A binder for this site on the DUF4333 domain-containing protein from Corynebacterium faces a mixed chemical problem. The surface is made mostly of β-strands, with aliphatic side chains scattered among charged, largely acidic ones. Covering the nonpolar groups risks drawing water away from their charged neighbours.

Target sequence: MSVSRTSAAVGVFALALFVGGCSTSADLGGTYTKVESAGEESLTSTLTIDGGDCTLHHVAEPENVEADEACTVDGDNLIFTADSAETRLPVTQTDEGDLRIGLGDGELYQKSH

The starting design is a 73-residue minibinder that meets the site with its second and third helices: NLNNIIMDANKELKKAYEKVKHLPKQEVFEILKAEADDLYDEAVKNHPDLSEYEKKIIKIQTAKYIFKLLKQI

All structures and binding effects described here are computed, and only experiments could confirm them.

## Design 1: F67T

Binder F67, in helix 3, rests against target E36, S37, A38 and L43. With threonine in its place, predicted affinity decreases sharply. No reliable binding pose emerges, probably because a small polar side chain cannot cover the same surface as the ring.

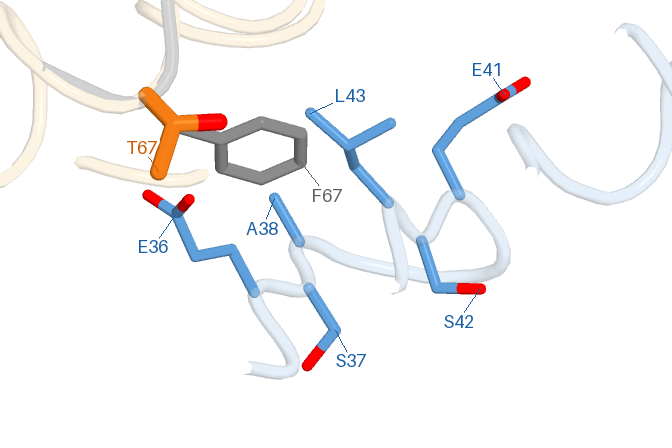
F67T, overlaid on the earlier pose, with the old side chain gray, the new one orange and target E36, S37, A38, E41, S42 and L43 blue. The close-ups each come from a single predicted structure, whose polar contacts are dashed; some don't hold up in repeat predictions, and the text doesn't count them.

## Design 2: F67L

Leucine now replaces the same ring over target E36, S37, A38 and L43. The modelled interaction gets much weaker, and the binder's placement is uncertain. Together with threonine, this suggests that position 67 needs the breadth or flatness of phenylalanine as well as its hydrophobicity.

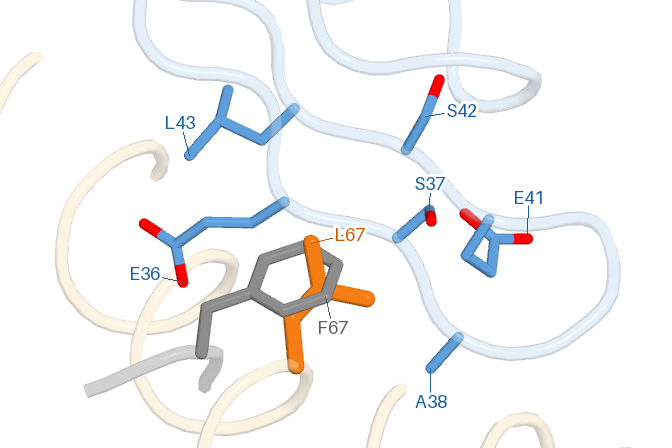
F67L beside target E36, S37, A38, E41, S42 and L43.

## Design 3: K71I

Binder K71, a turn further along helix 3, forms salt bridges with target E36 and E107. Isoleucine here is predicted to diminish binding greatly. The design finds no dependable pose, plausibly because those carboxylates lose their positive partner.

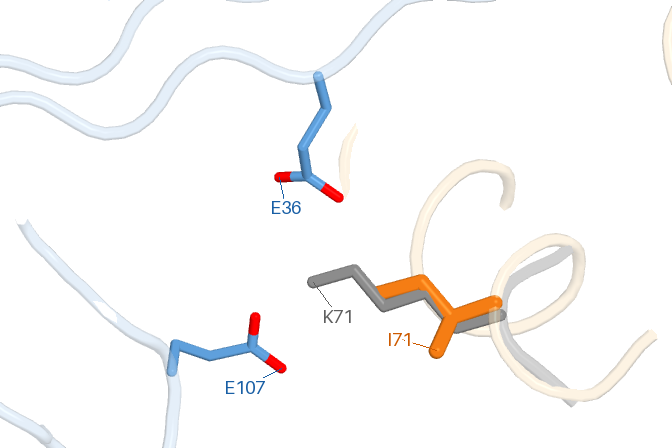
K71I, overlaid on the earlier pose, with target E36 and E107.

## Design 4: K64V

Valine replaces binder K64, which lies against target L43 and H58 and pairs with E69. Predicted affinity decreases. Valine keeps the L43 and H58 contacts, while binder N3, I57 and I60 gain contacts with target D83, A67 and E66, respectively. The added packing apparently does not repay the lost salt bridge.

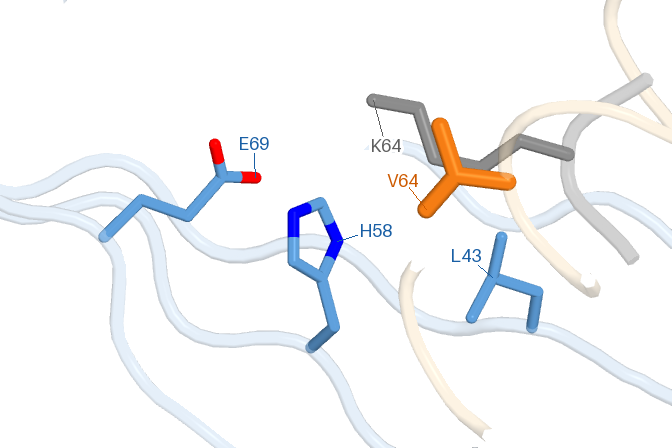
K64V with target L43, H58 and E69.

## Design 5: K71F

This edit puts phenylalanine where binder K71 pairs with target E36 and E107. The predicted effect is strongly negative, with no well-defined complex. Neither an aliphatic nor an aromatic group stands in for lysine, which points to charge as the missing property.

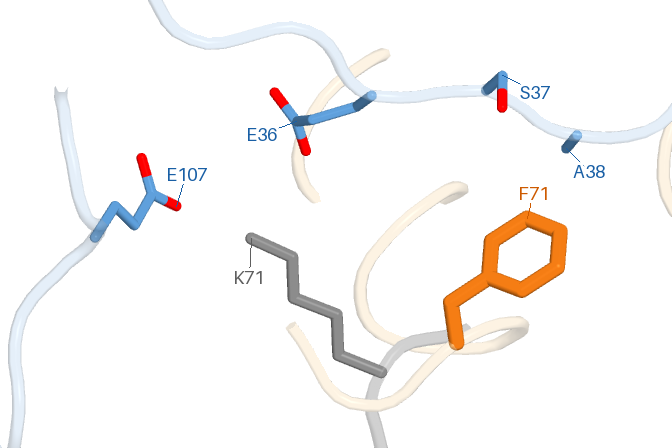
K71F near target E36, S37, A38 and E107.

## Design 6: I60P and K71E

Proline replaces binder I60, which touches target H58 and V65, and glutamate replaces binder K71, the partner of target E36 and E107. Predicted affinity decreases steeply, and the binder cannot be placed reliably. Proline may distort helix 3 and glutamate may repel the target's acids, but their shares cannot be separated.

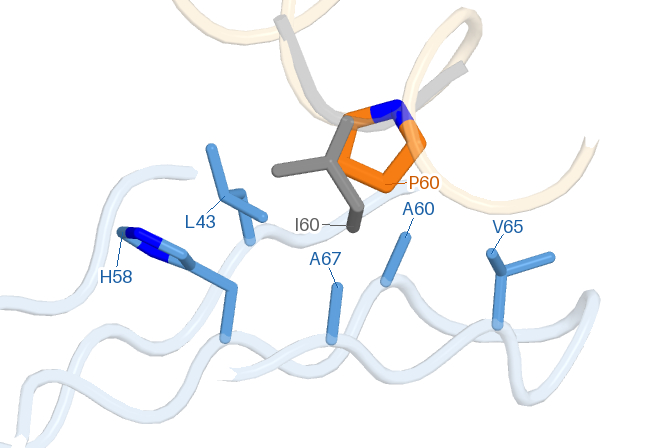
I60P, overlaid on the earlier pose, with target L43, H58, A60, V65 and A67.

## Design 7: K56W

Binder K56, early in helix 3, leans on target V65. Exchanging it for tryptophan makes the modelled interaction far weaker and leaves the pose unresolved. A broad, rigid indole may not fit where a slender, flexible chain does.

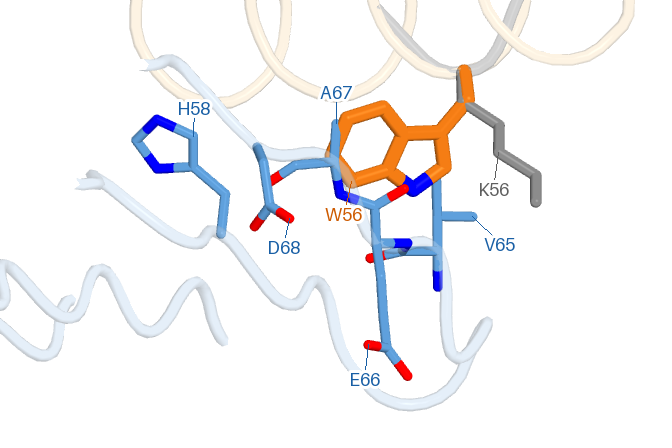
K56W, overlaid on the earlier pose, with target H58, V65, E66, A67 and D68.

## Design 8: L70F

Binder L70 only grazes target A38. Enlarging it to phenylalanine is predicted to diminish binding severely, and no convincing pose results. So slight a contact does not explain the loss, though the ring might disturb the binder's own packing. The starting design remains the current lead.

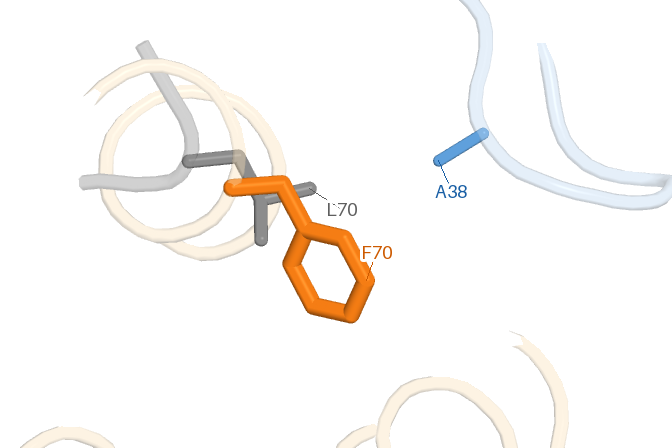
L70F next to target A38.

## Design 9: I57M

Methionine replaces binder I57, a helix 3 residue that just brushes target A67. Predicted affinity increases greatly, and this design becomes the current lead. M57 settles against target A67 and E69, although binder K64 loses contact with target H58. The longer, unbranched chain probably reaches surface that isoleucine cannot.

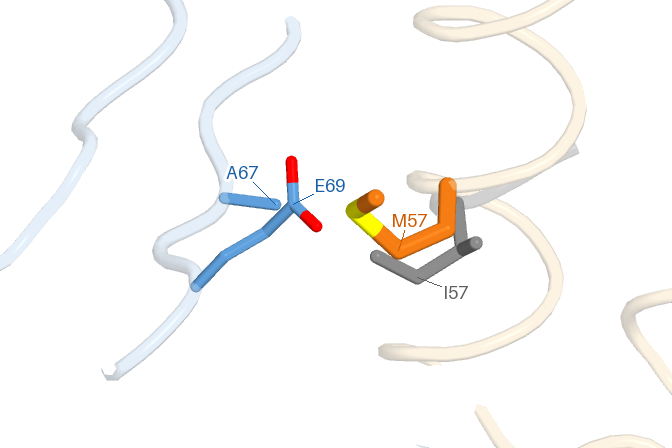
I57M with target A67 and E69.

## Design 10: Y53F

In the current lead, binder Y53 touches target A67 and hydrogen-bonds to the backbone of target D68. Phenylalanine removes only its hydroxyl. The modelled interaction gets much weaker and the pose becomes uncertain, suggesting that the hydrogen bond anchors the start of helix 3.

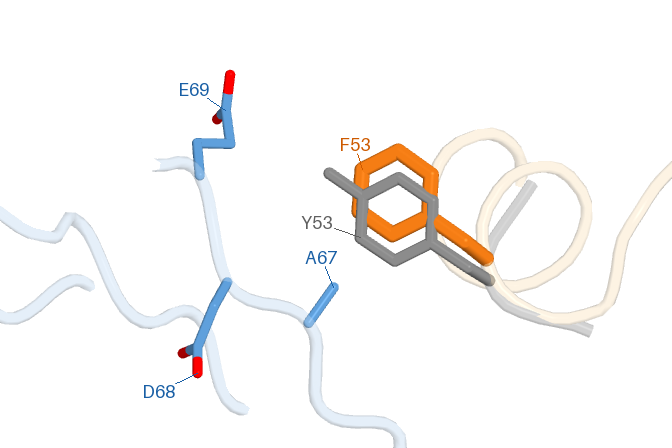
Y53F beside target A67, D68 and E69.

## Design 11: K64Y

Tyrosine replaces binder K64, which now rests on target L43. The predicted effect is large and negative. Y64 lies against target K34 and L43, and binder K71 gains a salt bridge to target E36 relative to the current lead. These contacts do not account for the decline, though a bulky ring may be awkward among charged neighbours.

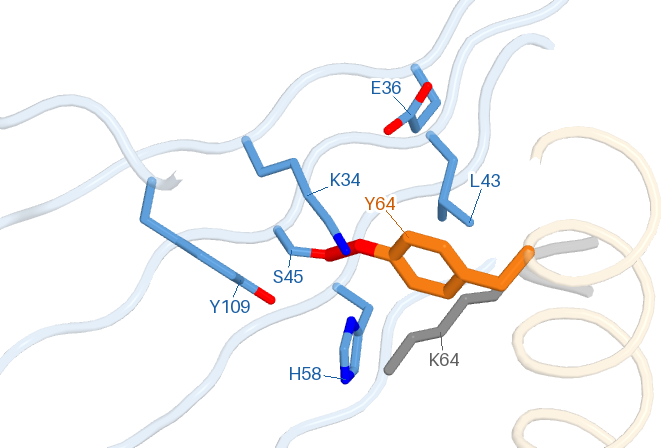
K64Y among target K34, E36, L43, S45, H58 and Y109.

## Design 12: K33I and Y53N

Binder K33 in helix 2, paired with target E63, becomes isoleucine. Binder Y53, which meets target A67 and the D68 backbone, becomes asparagine. Together they are predicted to diminish binding greatly, leaving no trustworthy pose. Either could be responsible, since isoleucine has no charge and asparagine is probably too short to reproduce tyrosine's hydrogen bond.

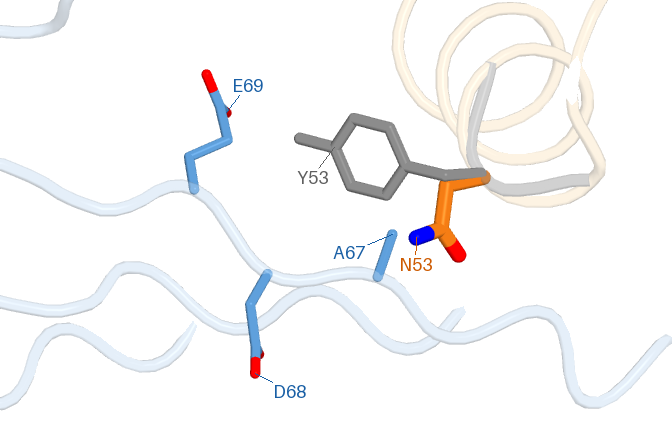
Y53N, overlaid on the earlier pose, with target A67, D68 and E69.

## Design 13: Q61K

Binder Q61, midway along helix 3, hydrogen-bonds to target E69. Lysine here is predicted to boost binding, and the edit joins I57M in the current lead. K61 forms a salt bridge with target E69, the likely source of the gain. Nearby, binder K64 takes over from K71 as the partner of target E107, and binder M57 loses contact with target A67.

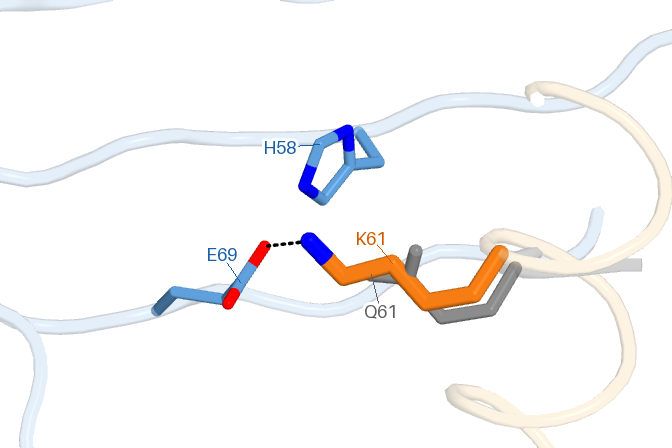
Q61K with target H58 and E69.

## Design 14: K64E

Binder K64 now touches target L43 and pairs with E107, but also sits near the target's positively charged K34. Glutamate reverses its charge. The modelled interaction gets stronger, and the edit is kept.

E64 preserves the L43 contact and forms a salt bridge with target K34, while binder K71 again pairs with target E36 and E107. A repulsion seems to have become an attraction, which neither valine nor tyrosine could offer. Context may matter too, since those variants lack K61 as a partner for target E69.

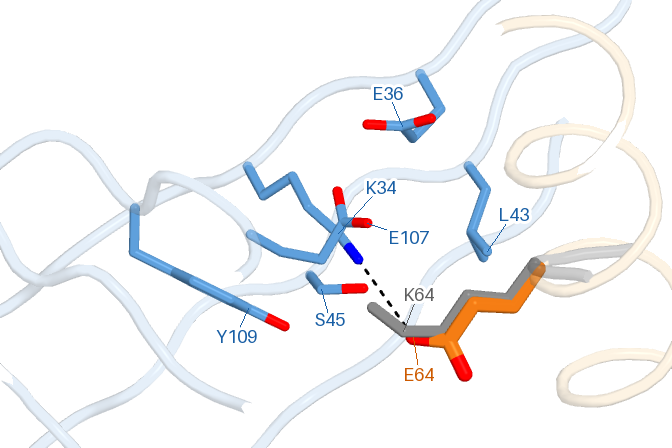
K64E among target K34, E36, L43, S45, E107 and Y109.

## Design 15: E30D and A63L

Aspartate replaces binder E30 in helix 2, which has no lasting target contact, and leucine replaces binder A63 in helix 3, which scarcely reaches target L43. Predicted affinity increases, and both edits enter the current lead. L63 fits against target L43, while D30 still makes no steady contact. Added nonpolar packing is a plausible reason, but neither edit is tested alone.

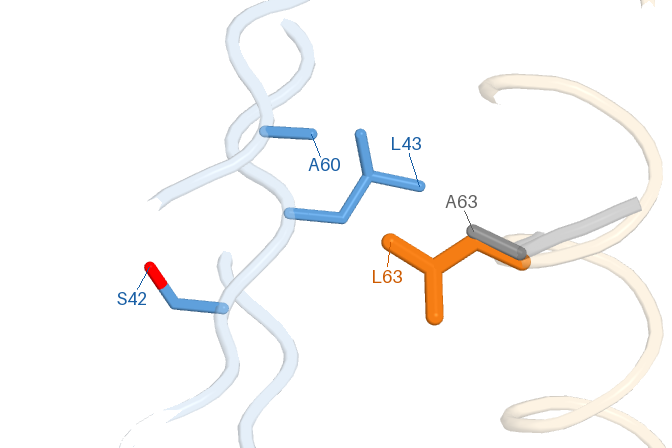
A63L with target S42, L43 and A60.

## Design 16: F29R

Arginine replaces binder F29, a helix 2 residue lying against target A38 and E41. The predicted effect is negative, so F29 stays. R29 touches A38 and hydrogen-bonds to its backbone, and binder F67 gains contacts with target E41 and S42. However, binder Q26 loses its hydrogen bond to target G39, and binder L63 parts from target L43. The rearrangement appears to cost more than it returns.

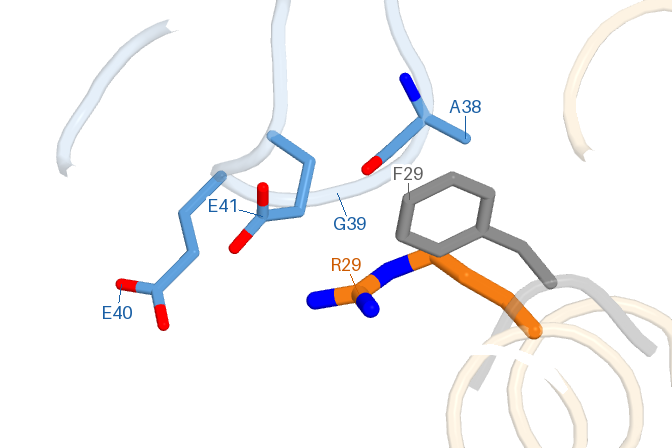
F29R beside target A38, G39, E40 and E41.

## What the target wants

Design 15 ranks best overall, with predicted binding far stronger than that of the start. It carries E30D, I57M, Q61K, A63L and K64E.

Final sequence: NLNNIIMDANKELKKAYEKVKHLPKQEVFDILKAEADDLYDEAVKNHPDLSEYEKKMIKIKTLEYIFKLLKQI

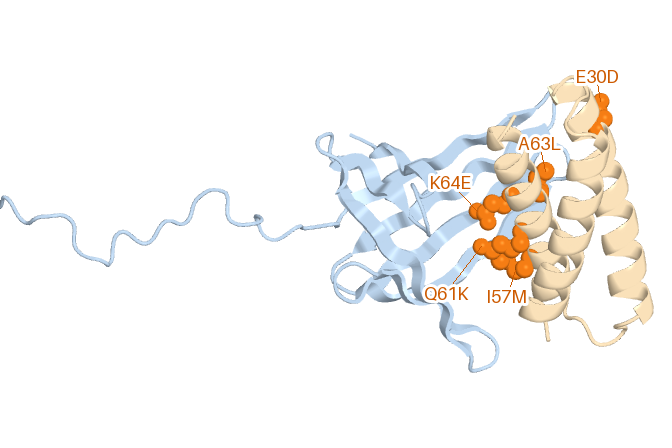
The final complex, with the target pale blue, the binder pale orange and side chains that differ from the start as orange spheres.

The predictions favor an interface carried mainly by helix 3, with side chains closely matched to the strands beneath. Binder F67 supplies an aromatic ring over target E36 to A38 and L43, and binder M57 a flexible nonpolar chain against target E69. Binder L63 adds packing at target L43, while binder K56, K59 and I60 gather around target V65. From helix 2, F29 covers target A38 and E41.

They also favor charges matched to their immediate neighbours. Binder K33 faces target E63, K61 faces E69, and K71 faces E36 and E107. With K61 present, binder position 64 does best as an acid facing target K34, even on this largely acidic surface. Binder Y53 and Q26 add hydrogen bonds to the target backbone at D68 and G39, respectively.

The binder edits to avoid, on these predictions, are shrinking F67, removing the charge of K71 or the hydroxyl of Y53, placing arginine at 29 or valine at 64, and introducing bulky rings at 56, 64 or 70. Proline within helix 3 is also suspect, though it is tested only alongside another edit.